Tuning an antibody Fv against Mycobacterium tuberculosis ribosomal protein bS6

The target is the small ribosomal subunit protein bS6: MRPYEIMVILDPTLDERTVAPSLETFLNVVRKDGGKVEKVDIWGKRRLAYEIAKHAEGIYVVIDVKAAPATVSELDRQLSLNESVLRTKVMRTDKH

The starting antibody Fv is: VH: QITLKESGPTLVKPTQTLTLTCTFSGFSLSTSGVDVSWIRQPPGKALEWLASIFREDRKSYNPSLKSRLTVTKDTSKNQVVLTMTNMDPVDTATYYCARVEWGRFAYWGQGTLVTVSS VL: DIQMTQSPSSLSTSVGDRVTITCRASQDVLFELAWYQQKPGKAPKLLIYDADNLQSGVASRFSGSGSGTDFTFTISSLQPEDVATYFCQQTFDTPLTFGQGTKLEIK

Computed backbone of the complex, before any changes:
């Protein structure tokens, strides 16, 4: 189990209050494999300095987990396939 | 192979309007859907972002220069054009066009030095 | 506007040495930071994007790390061709802004 920080940029048309519920099926991938979701920090909708899939805005979410590398790779894969997910970035926080 | 090339005057007098053209090869603005930015660098100084034009023709300008800048796209000529009004000697810089991807610049033109003096 | 502050402003070191350059953002930019190399008379070259991703075709001796406001760029073993000025750039918010640069020289 290693600490990870995952940035997710979501479709700006989502209601911010439904973001955490909509993420739960993905986060259960971590829990089912024996990992732990440490924090879900929803930054909210903001203007991007660029465009992603023609969107000039996005909803930023930062997720802290402790999980096996294979579990995080699977989570990232599932997030990347979802049409509401515009961008992901995975960082290991124990390599600083 | 993607290339970009800046063209335009190398000497401009104070108060004149600068017009620079960026010509693309190795892709088509009409089919590729890429974003383009203009960046300048005064001699010996930091890079300064000027403007971006996105594939959906949305434009974004550096607020400090917005009243002086216009960026347009001519997809039939595979060109992006920057216009900067009321040039001053402090605007002397090398001007670059670049392909922007999520705010970063992987492909740059060679740059063109524009000198503003009497 | 997000200000990018680099340190040091210049650096002189030997071939084979490890080089470290830091970049601090005035606001949290998450992972949205890039590093560029610029040689005299040339356009900048993108080396690192998203804080730690190596651009295609860039030598593996270059690396980046950090998130939020504090970022580090490293050359693991300095080569003669690495003499250049290095810039950070945030991609998080407009106006897109660059650091003032670090001039790297060989002793």
């Amino acid at each position: 189990m290693r600490p990870y920080e995952i940035m997710v940029i979501l479709d700006p048309t989502l209601d911010e209050r439904t973001v955490a519920p909509s993420l739960e099926t993905f986060l259960n991938v971590v829990r089912k494999d024996g990992g732990k979701v440490e924090k879900v920090d929803i930054w909210g909708k903001r203007r991007l300095a660029y465009e992603i899939a023609k969107h000039a805005e996005g909803i930023y979410v930062v997720i802290d987990v402790k999980a096996a590398p294979a579990t995080v790779s699977e989570l990232d894969r599932q997030l990347s396939l979802n049409e509401s997910v515009l961008r992901t970035k995975v960082m290991r926080t124990d390599k600083h | 192979q993607i290339t970009l090339k800046e063209s335009g005057p190398t000497l401009v007098k104070p108060t004149q309007t600068l017009t620079l053209t960026c010509t693309f090869s190795g892709f088509s603005l009409s089919t590729s859907g890429v974003d383009v930015s203009w960046i300048r660098q005064p001699p010996g100084k930091a890079l300064e972002w000027l403007a971006s034009i996105f594939r959906e023709d949305r434009k974004s300008y550096n607020p400090s220069l917005k009243s002086r800048l216009t960026v347009t796209k001519d997809t039939s000529k595979n060109q992006v054009v920057l216009t900067m009004t009321n040039m001053d000697p402090v605007d002397t810089a090398t001007y670059y066009c670049a392909r922007v991807e999520w705010g970063r610049f992987a492909y740059w033109g060679q740059g063109t030095l524009v000198t503003v003096s009497s | 506007d997000i200000q990018m502050t680099q340190s040091p402003s210049s650096l002189s070191t030997s071939v084979g040495d490890r080089v470290t350059i830091t970049c601090r953002a005035s606001q949290d930019v998450l992972f949205e930071l890039a590093w560029y190399q610029q040689k005299p008379g040339k356009a900048p070259k993108l080396l690192i994007y998203d804080a730690d991703n190596l651009q295609s075709g860039v030598a593996s001796r270059f690396s980046g790390s950090g998130s939020g406001t504090d970022f580090t760029f490293t050359i693991s073993s300095l080569q003669p061709e690495d003499v250049a000025t290095y810039f950070c750039q945030q991609t998080f918010d407009t106006p897109l802004t660059f650091g003032q640069g670090t001039k790297l020289e060989i002793k």

The site spans strands of bS6 that carry hydrophobic M7, W43, Y60 and M91 alongside basic R46, R87 and K89, plus a loop bearing A49, Y50, E51, I52 and K54. The light chain mainly covers the strands, and the heavy chain mainly meets the loop. Numbering is sequential along each chain.

All structures and binding effects here are computed estimates that experiments would need to confirm. Each trial is compared with the template, meaning the best design so far.

Introduced into this binder, light-chain E32M is a predicted setback for binding. The CDR-L1 glutamate hydrogen-bonds to target Y50 and Y60 and forms a salt bridge with target R87. Methionine only rests against Y60, and heavy-chain F54 loses its hold on the target loop. The position seems to need a polar tip, and the template stays.

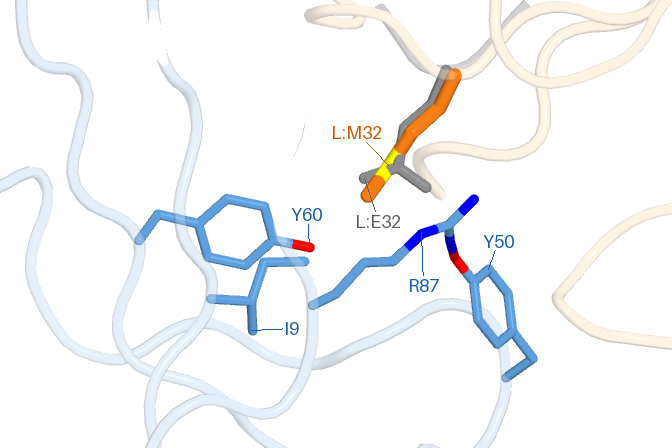
Light-chain E32M near target Y50, Y60 and R87, with the old side chain gray, the new one orange and target residues blue. Throughout, dashed lines are the polar contacts of just the one model drawn; the text follows the consensus of the predictions, so the two can differ.

For light-chain F31W, the prediction is a neutral change. This CDR-L1 phenylalanine lies against target E5, M7, K89 and M91. Tryptophan keeps M7 and K89 but exchanges the others for I9, Y60 and R87, while light-chain F92 loses a backbone hydrogen bond to target R46. Gains and losses appear to cancel, and phenylalanine stays.

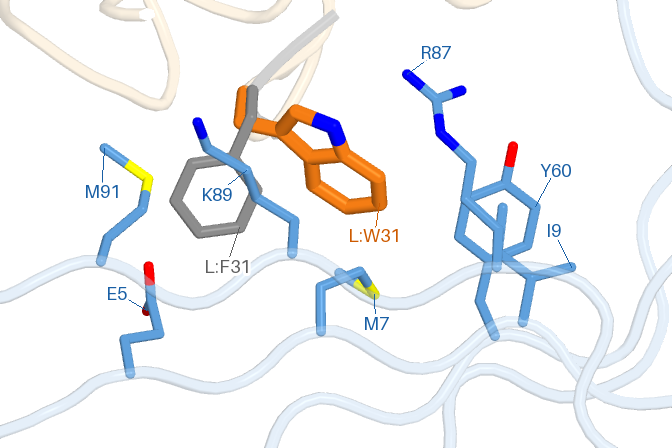
Light-chain F31W among target E5, M7, I9, Y60, R87, K89 and M91.

The variant with heavy-chain W102Y and light-chain T91V shows better predicted binding. In CDR-H3, tryptophan contacts target Y50 and R87, whereas tyrosine contacts Y50 and I52. Heavy-chain R104 also ceases to sit near the like charge of target R87. In CDR-L3, valine only grazes target A49 and Y50, as threonine does. The smaller ring may fit the loop better, but neither substitution can be credited alone. Both enter the template.

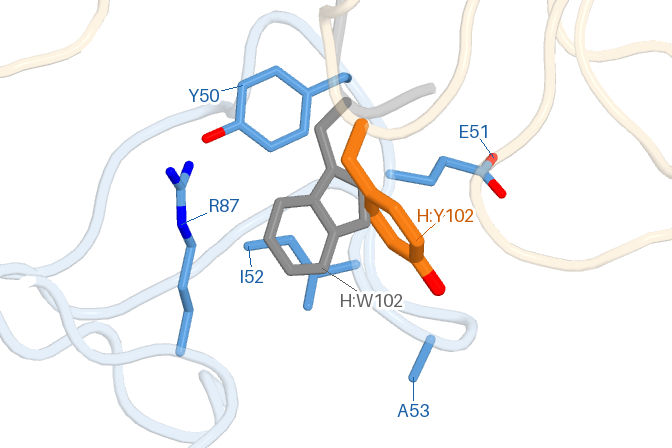
Heavy-chain W102Y beside target Y50, I52 and R87.

Placed in this template, light-chain F92E is a large predicted setback. The CDR-L3 phenylalanine nestles against target W43, R46 and Y60 and makes a backbone hydrogen bond to R46. The variant cannot be positioned reliably, so its contacts are unknown. Plausibly, a carboxylate cannot replace a ring on this largely aromatic patch, even with an arginine nearby. The substitution is dropped.

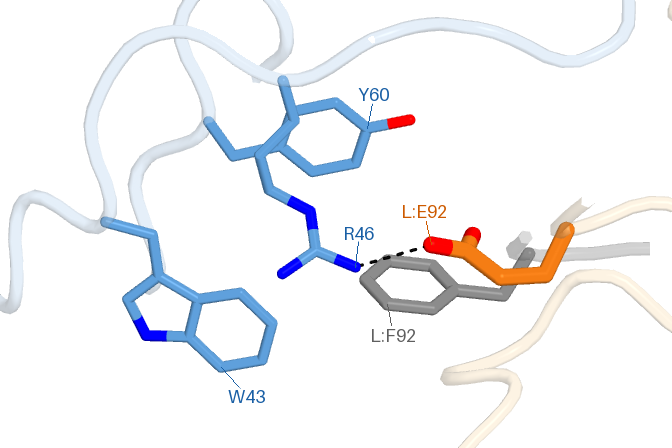
Light-chain F92E with target W43, R46 and Y60.

For heavy-chain Y102F with light-chain D52T, the computed result is a large setback. Phenylalanine keeps the tyrosine's contacts with target Y50 and I52. In CDR-L2, threonine replaces a salt bridge to target K89 with a hydrogen bond. Elsewhere, heavy-chain R58 leaves target A56 and light-chain D28 leaves target W43. These modest shifts do not explain so large a loss, and neither substitution is kept.

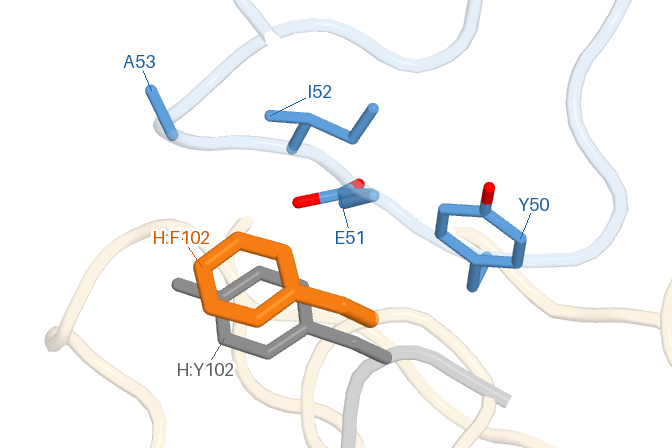
Heavy-chain Y102F beside target Y50, E51, I52 and A53.

The variant with light-chain T94S and L96T shows essentially unchanged predicted binding. Both sit in CDR-L3 near target A49. Serine preserves the contact made at position 94, while threonine at 96 gives up the leucine's faint touch. Little seems to be at stake in either exchange, and the template stands.

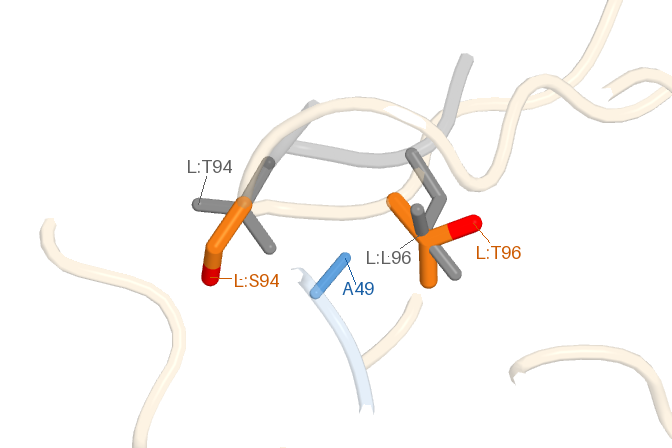
Light-chain T94S and L96T near target A49.

Introduced into CDR-H3, heavy-chain V100M is a predicted improvement. Valine has no lasting contact with the target, but the longer, flexible methionine reaches target Y50. Added nonpolar contact with that ring probably explains the gain, which comes although heavy-chain R104 again approaches target R87 and light-chain S67 loses a hydrogen bond to target E5. Methionine joins the template.

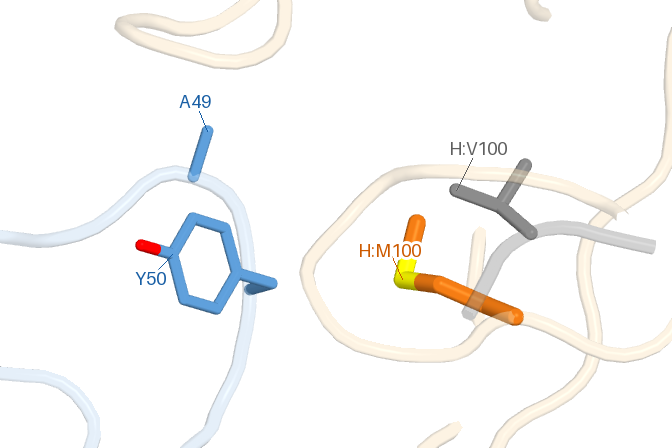
Heavy-chain V100M with target A49 and Y50.

For light-chain L30V, the prediction is neutral. This CDR-L1 leucine touches target M7, W43 and Y60, and the shorter valine no longer reaches Y60. Light-chain E32 closes against that tyrosine, perhaps compensating, while heavy-chain M100 slips off target Y50. Leucine stays.

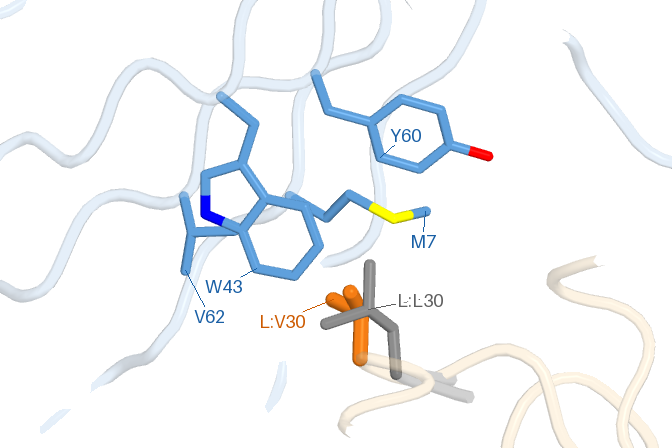
Light-chain L30V among target M7, W43, Y60 and V62.

The light-chain L30F variant shows poorer predicted binding. The ring keeps target M7 and W43 and trades Y60 for V62. Heavy-chain R55 gains a salt bridge to target E51, but light-chain E32 loses its bridge to target R87 and heavy-chain Y102 parts from target Y50. The cost may lie in this wider rearrangement more than in the ring itself. The template is unchanged.

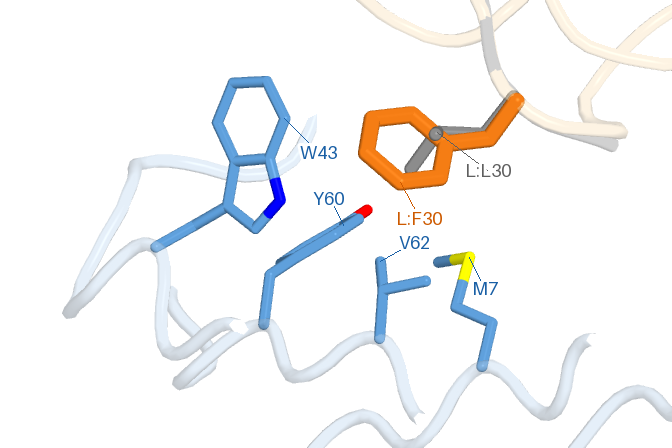
Light-chain L30F among target M7, W43, Y60 and V62.

Introduced into CDR-H2, heavy-chain E56D is predicted to be neutral. Glutamate lies along target K54, whereas the shorter aspartate sits near the like charge of target E51, and heavy-chain M100 loses target Y50. These changes look unfavorable, so the contacts do not explain the tolerance. Glutamate stays.

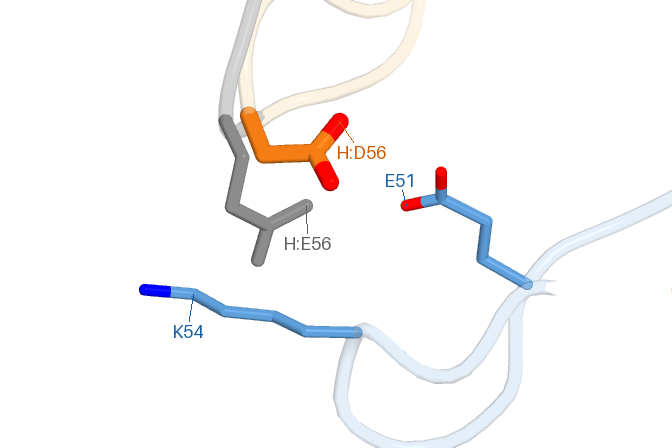
Heavy-chain E56D near target E51 and K54.

For heavy-chain Y102F with light-chain E32Q, the computed result is neutral. Phenylalanine matches the tyrosine's current contacts with target Y50, I52 and R87. Glutamine loses the salt bridge to R87 but still hydrogen-bonds to target Y50 and Y60. Set beside light-chain E32M, this suggests that those hydrogen bonds matter more than the charge. The pair is not carried forward.

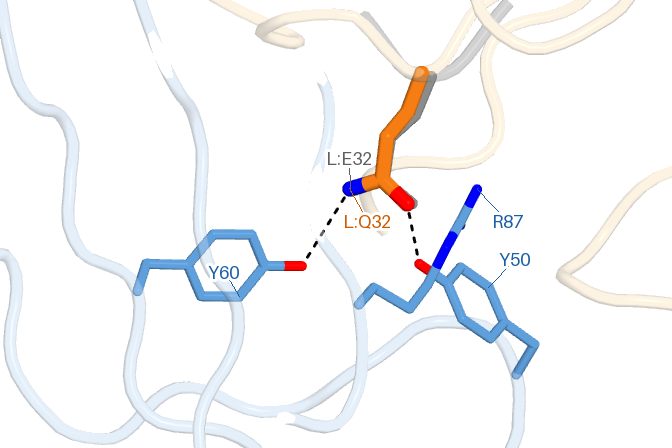
Light-chain E32Q with target Y50, Y60 and R87.

The light-chain L96I variant shows slightly better predicted binding. Isoleucine, like leucine, only brushes target A49. Nearby, light-chain V91 settles against target Y50 while light-chain T94 leaves target A49, so the small gain may come indirectly from a shift in CDR-L3. Isoleucine enters the template.

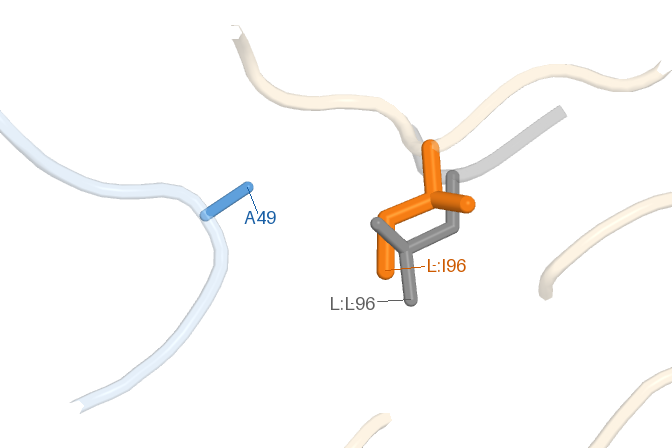
Light-chain L96I near target A49.

Introduced together, heavy-chain Y102D and light-chain F92K are a large predicted setback. Aspartate keeps target Y50 but loses I52 and R87. Lysine keeps target W43, loses Y60 and puts a positive charge beside R46. The salt bridges from light-chain E32 and D93 to target R87 and R46 also disappear. Either substitution could be responsible, though light-chain F92E already suggests that losing that ring is costly. Both are discarded.

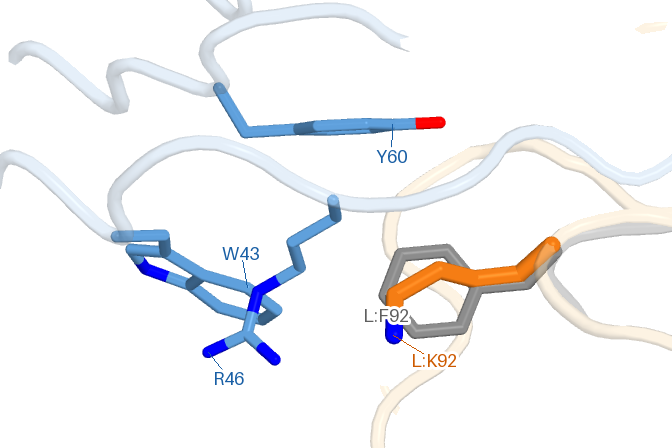
Light-chain F92K with target W43, R46 and Y60.

For heavy-chain E56R, the prediction is a neutral change. In this template the glutamate sits near the like charge of target E51, while arginine lies against target K54. With both shortening and charge reversal tolerated, the position appears to contribute little. The template stands.

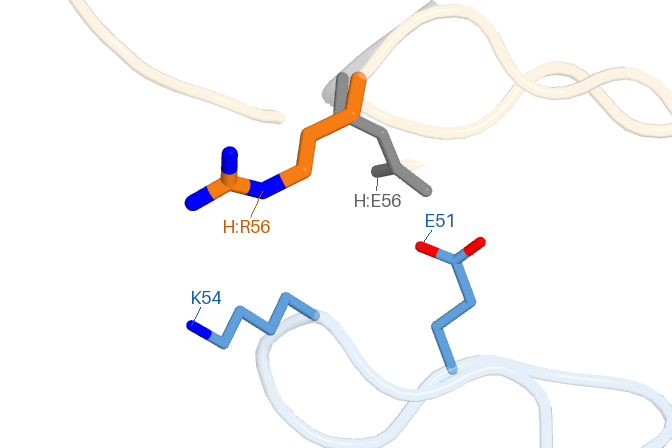
Heavy-chain E56R near target E51 and K54.

The light-chain D52T variant shows about the same predicted binding. Threonine again turns the salt bridge with target K89 into a hydrogen bond and here loses target M91, which light-chain S67 picks up. Both halves of the earlier pairing with heavy-chain Y102F are thus tolerated in other settings, so that setback may reflect the combination or the older template. Aspartate stays.

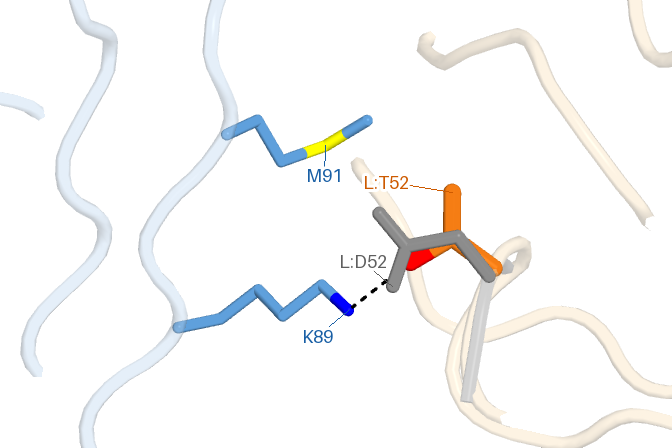
Light-chain D52T beside target K89 and M91.

Introduced together, light-chain L30Y and V91F are neutral for predicted binding. Tyrosine exchanges target Y60 for V62, and phenylalanine takes over the valine's contact with target Y50. Unlike light-chain L30F, the pair spares the contacts around target Y50 and R87, which may explain why a ring at position 30 is tolerated here. Neither is kept.

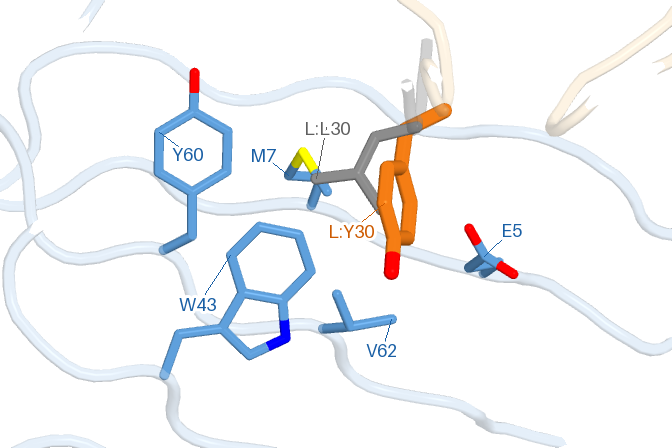
Light-chain L30Y among target M7, W43, Y60 and V62.

For light-chain N53D, the computed result is neutral. In CDR-L2, the asparagine's hydrogen bond to target K89 becomes a salt bridge. Light-chain D50 and D52 already engage that lysine, so another carboxylate may add little. Asparagine stays.

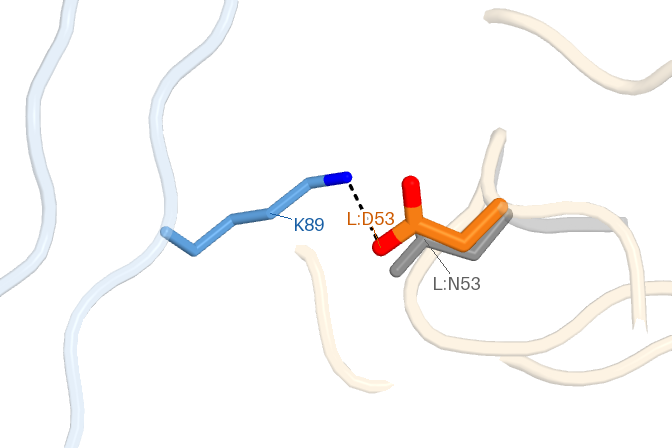
Light-chain N53D beside target K89.

The best design carries heavy-chain V100M and W102Y with light-chain T91V and L96I, and is predicted to bind far better than the start, with a confidently modelled interface: VH: QITLKESGPTLVKPTQTLTLTCTFSGFSLSTSGVDVSWIRQPPGKALEWLASIFREDRKSYNPSLKSRLTVTKDTSKNQVVLTMTNMDPVDTATYYCARMEYGRFAYWGQGTLVTVSS VL: DIQMTQSPSSLSTSVGDRVTITCRASQDVLFELAWYQQKPGKAPKLLIYDADNLQSGVASRFSGSGSGTDFTFTISSLQPEDVATYFCQQVFDTPITFGQGTKLEIK

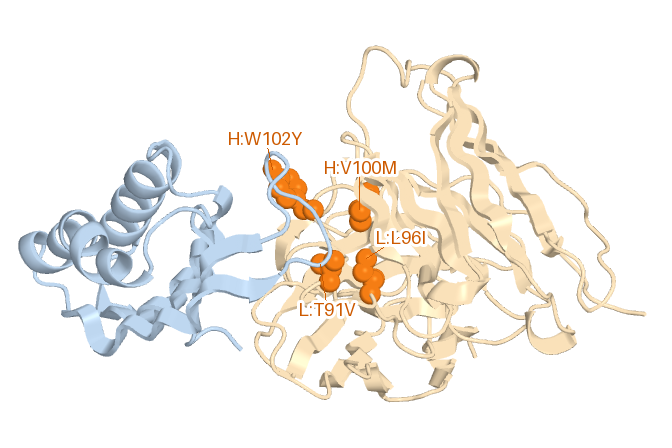
The final complex, with the target pale blue, the binder pale orange and side chains that differ from the start as orange spheres.

The predictions favor a binder that surrounds target Y50 with nonpolar side chains: methionine at heavy-chain 100, a tyrosine or similar ring at heavy-chain 102, and valine at light-chain 91, with slight help from isoleucine at light-chain 96. On the strands, they favor phenylalanine at light-chain 92 against target W43, R46 and Y60, and leucine or valine at light-chain 30. Light-chain 32 does best with a side chain that hydrogen-bonds to target Y50 and Y60.

Acidic light-chain residues complement target R46, R87 and K89, but more charge near K89 brings no predicted gain, and heavy-chain 56 is permissive. The changes to avoid are a charged residue at light-chain 92, a nonpolar one at light-chain 32, and phenylalanine on its own at light-chain 30. Substitutions tolerated in separate designs should be checked again when combined.